# Fitting a minibinder to a helical repeat protein

A binder at this site must cover aromatic and aliphatic side chains while satisfying the charged and hydrogen-bonding groups among them. The target was a tetratrico peptide repeat group 5 domain-containing protein from Exiguobacterium, and the binder was a two-helix design of 63 residues. All complexes were modelled, so structures and binding outcomes alike are predictions, not measurements.

Target sequence: MFDFESVHQLRKTGQYETAKEVVRRYVETAPDNPTVLYQMAWCHDSLGEEYAAVPYYERALALGLIGEDRLQAYIGLGSTYRVIGQFQEASDVLHRALLEFPDAHALHAFLAMTEYNLGQADQAVGRLLKTLATTSSDTSIQTFDRALRYYADHLDEIVKE

Starting binder sequence: SREEIERIVQANVKEFLERATARLSELSSSSGGLSEEESERRVEYAERFYARFLYRQLREAEQ

The two are predicted to dock like this:
């Protein structure tokens, strides 16, 4: 029996070390529960313990975390991999997240940052242009929908005489 | 100190959550958007990134 609401309340008041200790006891009780492992990863991540967070995110995903928690675990893992300089690993997990959650547009923002870190600025800009065209409610941006989507894949196409 | 860092983190996280929830509720209200509870839940996923940033900055300043 796990009281995740209590863990949530601790984090809302910034009591991250206390929250981590509570969740650590849950891990001891149920070491293969994907929700518990995800909560443990969250606690580590909040405390800036990125290297410790990674294996907990990975195990939670591998053991069948579902729903919004699964999406948020993908985002957390991708962001954490990126911050510790494991850019290819960040790219891989965020692409996998997009296959499962194709409409979670925030994934494109994290993936674009990762592509920038990988030296793939053309891919990063193209991704952000497509995301802007897809998600914007600003009519001045909507006017250029087709142009933005075209140039997103043709950034190096320069007219010559 | 560790205690001082924790106190600063607690105050700043609380302020972040309050401001971000209010902002998200404000942005969504003109389109029949999110309740305050829904806004708070969405903001909670982001707090972990803000908190780790604070800890990193405060620990580095202690050096």
């Amino acid at each position: 029996m796990f009281d995740f609401e209590s863990v949530h309340q601790l984090r809302k008041t910034g009591q991250y070390e206390t929250a981590k200790e509570v969740v650590r006891r849950y891990v001891e009780t149920a070491p293969d529960n994907p929700t518990v492992l995800y909560q443990m990863a969250w606690c580590h991540d909040s405390l800036g313990e990125e290297y410790a967070a990674v294996p907990y995110y990975e195990r939670a995903l591998a053991l069948g975390l579902i729903g919004e928690d699964r999406l948020q675990a993908y985002i957390g893992l991708g962001s954490t991999y990126r911050v510790i300089g494991q850019f290819q690993e960040a790219s891989d997990v965020l692409h996998r997240a997009l296959l499962e959650f194709p409409d979670a547009h925030a994934l494109h923002a994290f993936l674009a940052m990762t592509e920038y870190n990988l030296g793939q600025a053309d891919q990063a800009v193209g991704r952000l242009l497509k995301t802007l065209a897809t998600t914007s409610s600003d009519t001045s941006i909507q006017t250029f929908d087709r142009a933005l989507r075209y140039y997103a894949d043709h950034l190096d196409e320069i007219v010559k005489e | 100190s560790r205690e001082e860092i924790e106190r600063i983190v607690q105050a700043n996280v609380k302020e972040f959550l309050e401001r971000a929830t209010a902002r998200l509720s404000e942005l969504s209200s003109s389109s029949g958007g999110l309740s305050e509870e829904e806004s708070e839940r969405r903001v909670e996923y982001a707090e972990r990134f803000y908190a780790r940033f604070l800890y990193r900055q405060l620990r580095e300043a202690e050096q």

Each mutant was made from the running best, initially the starting binder, and compared with it.

## The middle of the second helix

Introducing glutamate in place of the binder's Arg48 greatly decreased predicted affinity. The arginine had rested against target Trp42 and Ser46 and hydrogen-bonded to target Tyr57 and Gln72, including the latter's backbone. The mutant had no reliable binding pose, perhaps because a carboxylate cannot replace a hydrogen-bond donor and would lie near target Asp45.

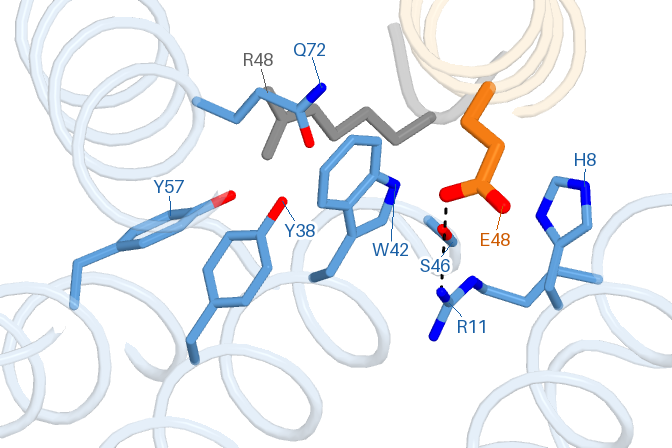
Glutamate (orange) in place of binder Arg48 (gray), with target residues in blue, including Trp42, Tyr57 and Gln72. These views use one predicted model apiece and draw its polar contacts as dashes; a bond that most other predictions lack is treated as absent in the text.

With alanine in place of Arg48, the modelled interface became weaker. Alanine still touched target Ser46, but its methyl group neither reached target Trp42 nor supplied the hydrogen bonds. A new salt bridge from binder Arg42 to target Glu68 apparently did not compensate.

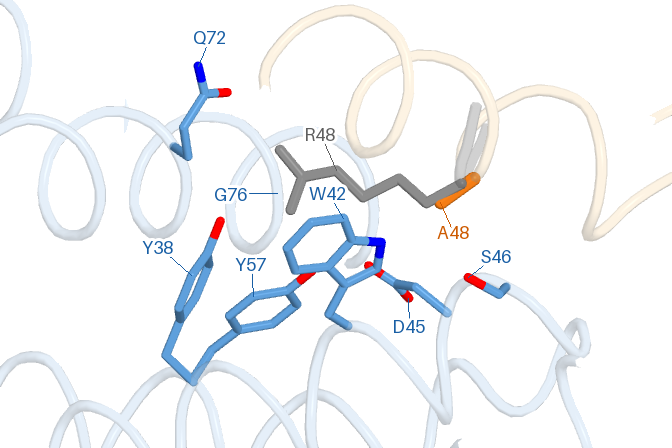
Alanine in place of Arg48, with target Trp42, Ser46, Tyr57 and Gln72.

## The connecting loop

Serines in place of Gly33 and Leu34 were predicted to weaken binding greatly, and no dependable pose emerged. Neither original residue had steadily touched the target, so contacts did not explain the loss. The loop may have helped position the helices.

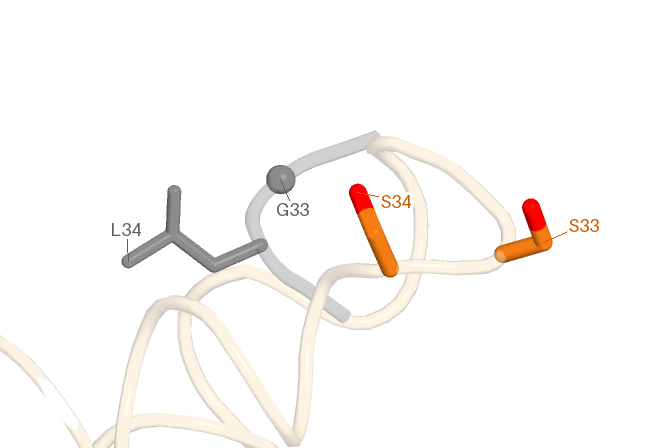
Serines in place of Gly33 and Leu34, laid onto the earlier design's pose.

## The contact faces of the two helices

Introducing valine in place of Phe49 and leucine in place of Arg52 sharply decreased predicted affinity. Phe49 had covered target Ile75, Gly76, Ser79 and Phe110, while Arg52 had formed a salt bridge with target Asp45 and hydrogen bonds with target Ser79 and Thr80. Smaller aliphatic groups offer neither the ring's breadth nor the charge, but the pose was uncertain and neither change could be blamed alone.

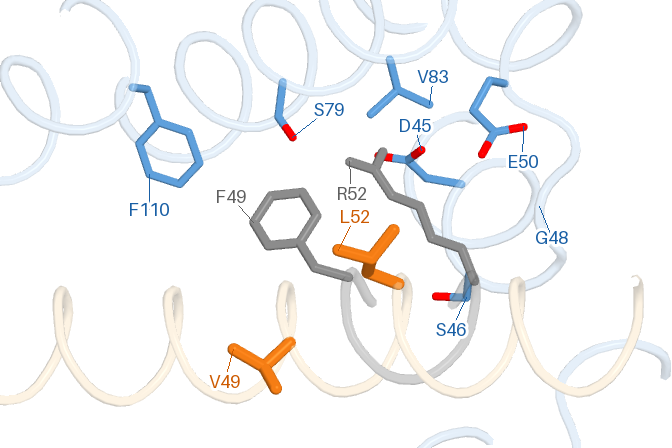
Valine in place of Phe49 and leucine in place of Arg52, laid onto the earlier pose beside target Asp45, Ser79 and Phe110.

With leucine in place of Val9, the computed interface became weaker. This first-helix valine had leaned on target Tyr16. The longer leucine may have crowded that ring, although the mutant could not be placed confidently enough to tell.

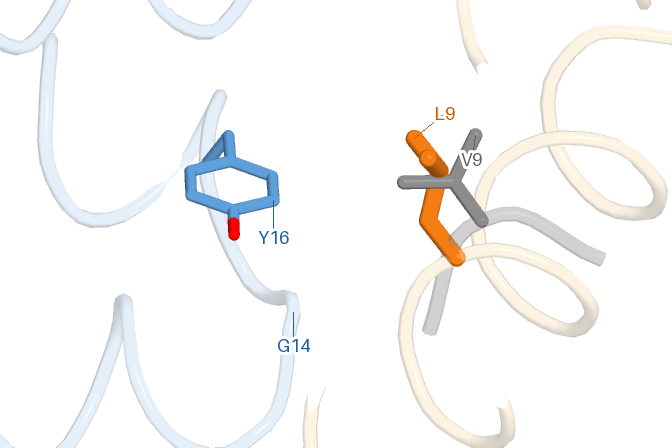
Leucine in place of Val9, with target Gly14 and Tyr16.

Valine in place of Arg48 was predicted to weaken binding greatly, leaving the pose unresolved. Short and nonpolar, valine presumably could not reproduce the hydrogen bonds to target Tyr57 and Gln72.

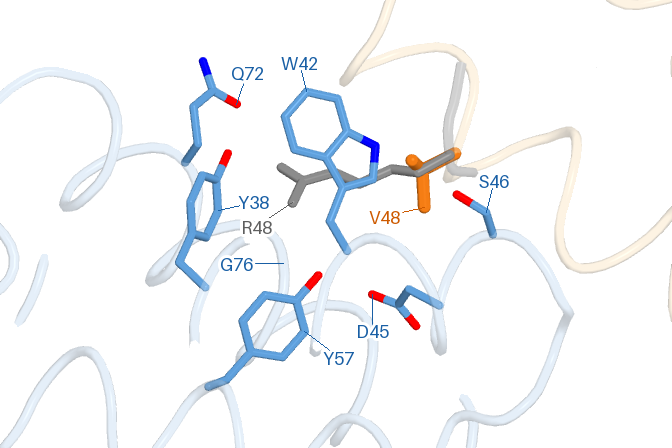
Valine in place of Arg48, with target Trp42, Asp45, Tyr57 and Gln72.

Introducing threonine in place of Tyr45, on the second helix, left predicted affinity about the same. Tyrosine had lain against target Trp42, Glu68 and Gln72. Threonine kept the Trp42 and Gln72 contacts and hydrogen-bonded to target Tyr38, which may have offset the missing ring. The starting binder remained the running best.

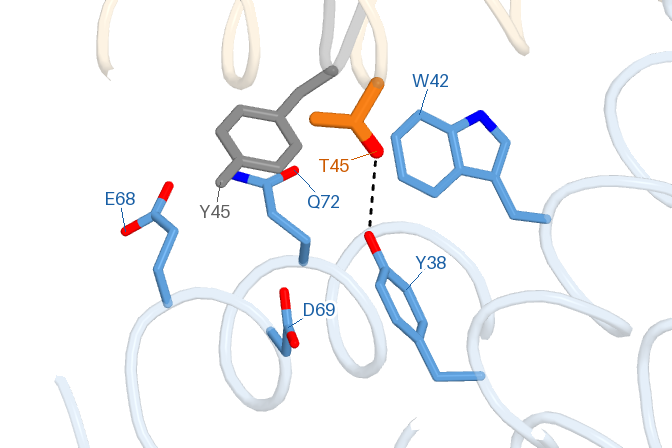
Threonine in place of Tyr45, with target Tyr38, Trp42, Glu68 and Gln72.

## Around the target's Lys12 and Tyr16

With arginine in place of Leu17, on the first helix, the modelled interface became much stronger. Both side chains touched target Lys12, an unlikely partner for another positive charge. Elsewhere, binder Glu44 gained packing against target Arg11, and binder Arg52 against target Asp45. The binder may have settled more closely, but the local contact did not explain the gain. This mutant became the running best.

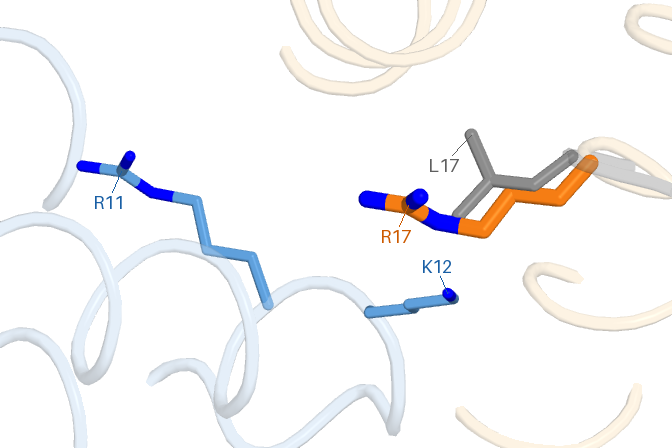
Arginine in place of Leu17, with target Arg11 and Lys12.

Glutamine in place of Glu47, on the second helix, was predicted to strengthen binding. It kept the hydrogen bond to target Tyr16 and added one to the backbone of target Arg11. Unlike a carboxylate, an amide can donate to a backbone carbonyl, which plausibly outweighed the lost salt bridge between binder Glu40 and target Lys12. The change was carried forward.

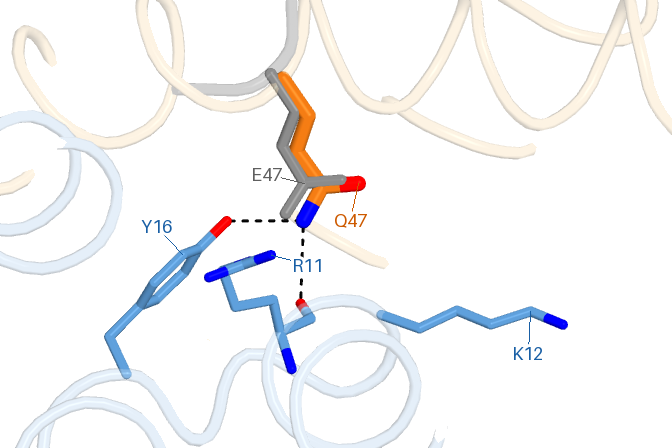
Glutamine in place of Glu47, with target Arg11, Lys12 and Tyr16.

Introducing threonine in place of Gln10 left predicted affinity essentially unchanged. This first-helix position traded packing against target Gly14 for a hydrogen bond to the backbone of target Thr13, apparently an even exchange. Gln10 was retained.

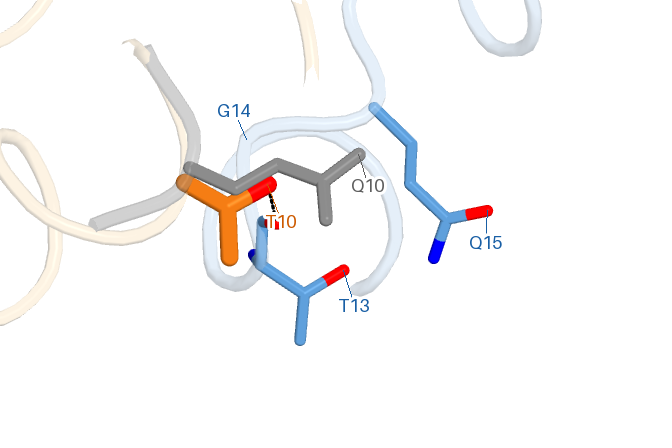
Threonine in place of Gln10, with target Thr13, Gly14 and Gln15.

## Along the second helix

With phenylalanine in place of Arg52 and methionine in place of Arg59, the computed interface became much weaker. Phenylalanine touched target Gly48, Glu50 and Val83 but forfeited the salt bridge to Asp45 and the hydrogen bonds to Ser79 and Thr80. Methionine only grazed target Leu47, whose backbone Arg59 had hydrogen-bonded. Lost polar bonding probably mattered, though the two changes were not separated.

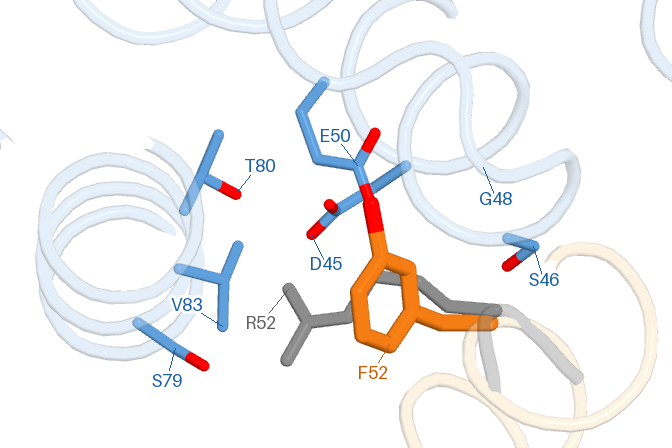
Phenylalanine in place of Arg52, with target Asp45, Glu50, Ser79 and Val83.

Arginine in place of Ser25, together with tyrosine in place of Phe49, was predicted to leave binding about the same. Position 25, on the first helix, made no lasting target contact in either form. Tyrosine hydrogen-bonded to the backbone of target Gly76 but gave up target Ile75 and Phe110. Neither change was kept.

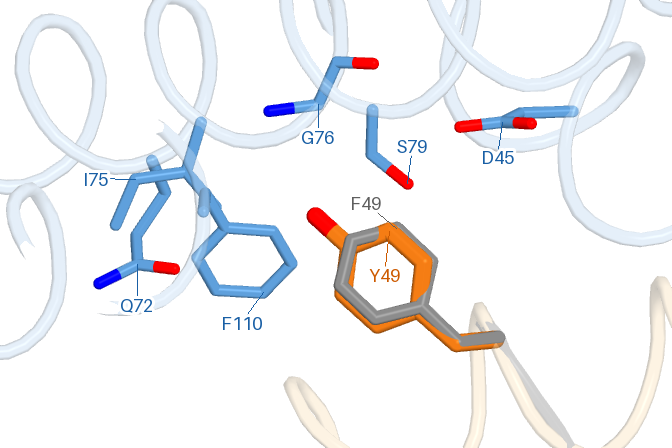
Tyrosine in place of Phe49, with target Ile75, Gly76, Ser79 and Phe110.

Introducing glutamate in place of Tyr45 decreased predicted affinity. The contacts with target Trp42, Glu68 and Gln72 disappeared. Unlike neutral threonine, glutamate may have been repelled by target Glu68 and preferred to stay in water.

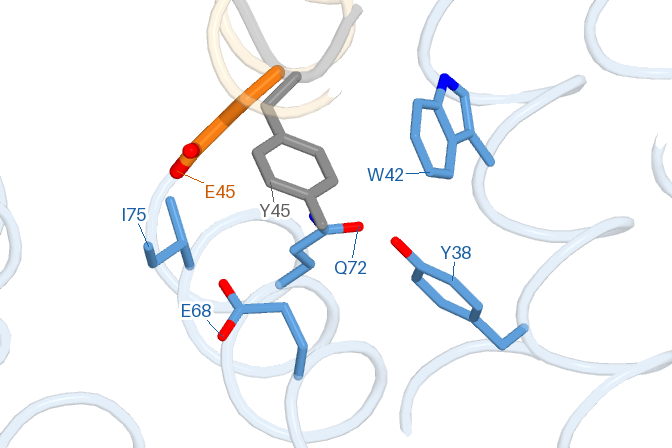
Glutamate in place of Tyr45, with target Trp42, Glu68 and Gln72.

## The rim

With alanine in place of Glu6, the modelled interface became neither stronger nor weaker. The change removed a first-helix negative charge near target Glu17, suggesting that this repulsion had cost little. Glu6 stayed.

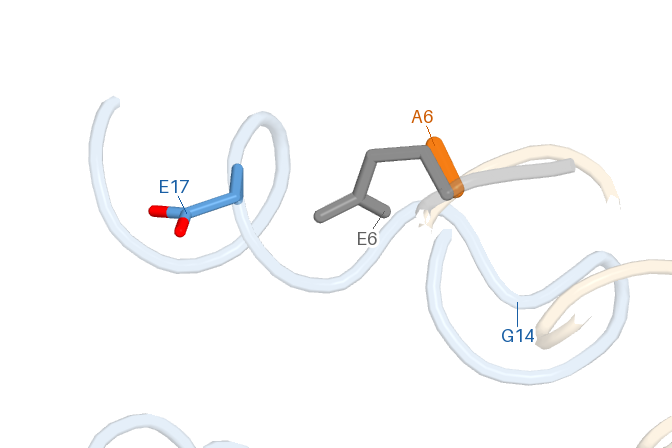
Alanine in place of Glu6, with target Gly14 and Glu17.

Glutamine in place of Arg41, on the second helix, was predicted to leave binding essentially unchanged. Arginine had merely brushed target Glu68, and glutamine found no steady partner, so there seemed little to lose. The running best stood.

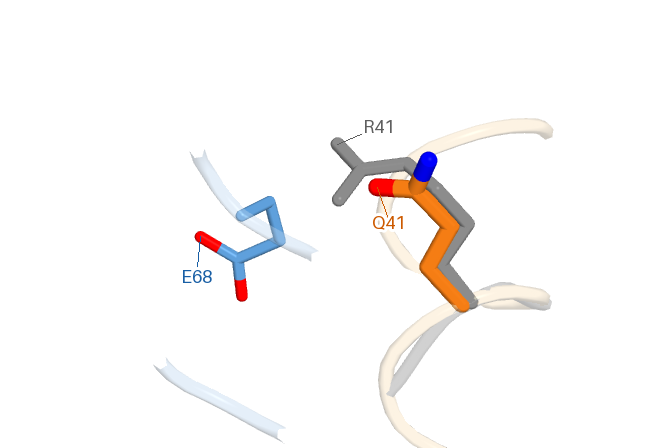
Glutamine in place of Arg41, with target Glu68.

## Between the target's Lys12 and Trp42

Introducing methionine in place of Arg17 and histidine in place of Arg48 greatly decreased predicted affinity. Methionine still touched target Lys12. Histidine lay against target Trp42, Asp45 and Ser46 without bonding to Tyr57 or Gln72, and binder Gln47 also lost its hydrogen bonds. A shorter, mostly neutral residue at position 48 was a plausible cause, but removing Arg17 could also have contributed.

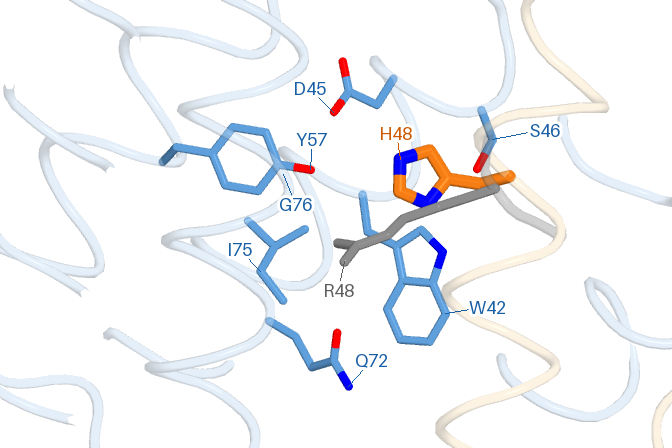
Histidine in place of Arg48, with target Trp42, Asp45, Tyr57 and Gln72.

With isoleucine in place of Ser39 and aspartate in place of Glu44, both on the second helix, the computed interface became stronger. Position 39 had no steady target contact before or after. Aspartate gave up glutamate's bonds to target His8 and Arg11, stayed against Trp42 and touched Lys12, while binder Glu40 regained its salt bridge to that lysine. The shorter acid may have fitted better, or isoleucine may have acted within the binder. Both changes entered the running best, their contributions unresolved.

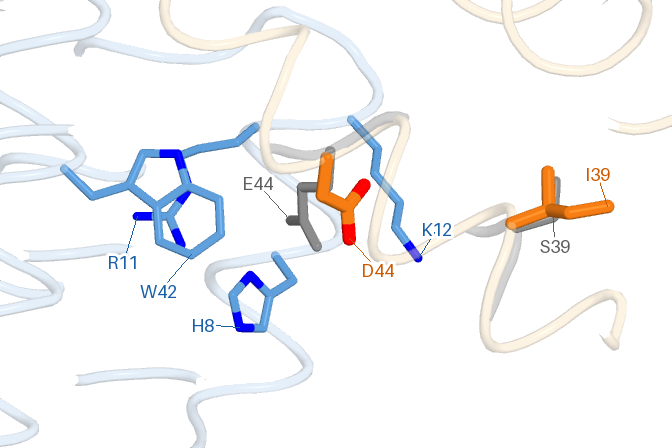
Aspartate in place of Glu44 and isoleucine in place of Ser39, with target His8, Arg11, Lys12 and Trp42.

Aspartate in place of Arg17 was predicted to weaken binding. Despite its complementary charge, it touched target Lys12 without forming a salt bridge, and binder Gln47 lost its bond to the backbone of target Arg11. Position 17 seemed to act through its surroundings more than through simple charge pairing.

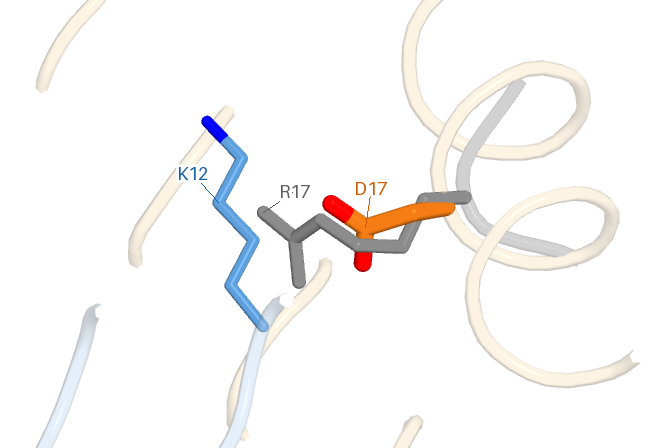
Aspartate in place of Arg17, with target Lys12.

Introducing lysine in place of Arg48 left predicted affinity about the same. Lysine kept the contact with target Trp42 and the hydrogen bond to Tyr57, and exchanged the Gln72 bonds for a salt bridge to target Asp45. A long, positive side chain thus appeared sufficient here. Arg48 was retained.

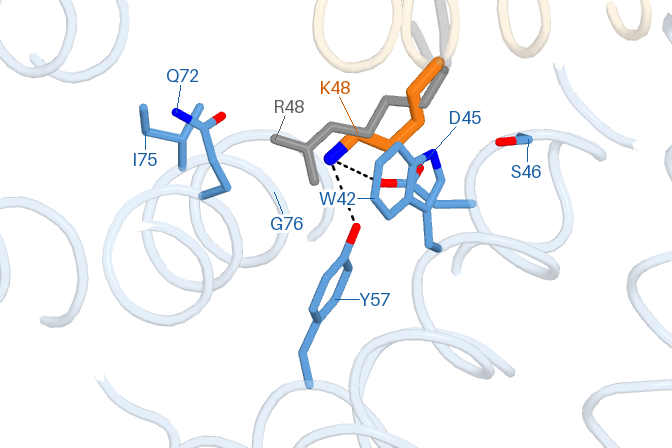
Lysine in place of Arg48, with target Trp42, Asp45, Tyr57 and Gln72.

## The whole interface

The best design carried arginine in place of Leu17, isoleucine in place of Ser39, aspartate in place of Glu44 and glutamine in place of Glu47. Its interface was confidently modelled, and its predicted binding was far better than the starting binder's.

Final binder sequence: SREEIERIVQANVKEFRERATARLSELSSSSGGLSEEEIERRVDYAQRFYARFLYRQLREAEQ

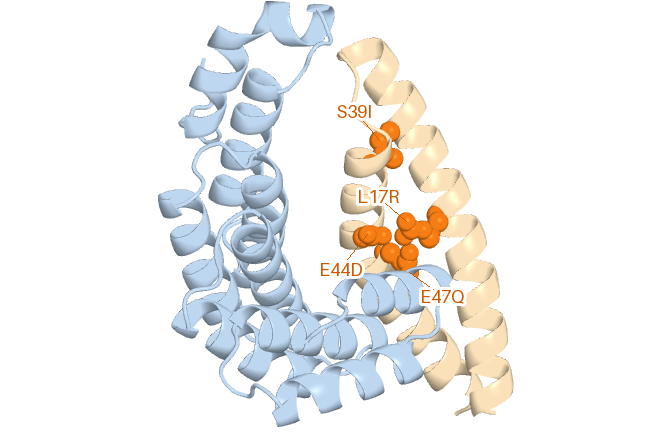
The final complex, with the target pale blue, the binder pale orange and side chains that differ from the start as orange spheres.

The predictions favored an interface carried by the binder's second helix. Position 48 needed a long, positive hydrogen-bond donor, and position 47 did better with an amide able to bond to the target's backbone. Position 45 accepted neutral tyrosine or threonine against target Trp42. Paired changes suggested keeping an aromatic ring at 49, arginine at 52 facing target Asp45, and Ile39 together with Asp44. On the first helix, arginine was favored at 17 and compact valine at 9.

The models argued against acids at binder positions 17, 45 and 48, short or neutral side chains at 48, and leucine at 9. On the evidence of paired changes, they also disfavored hydrophobic replacements for Arg52 and serines in place of the loop's Gly33 and Leu34.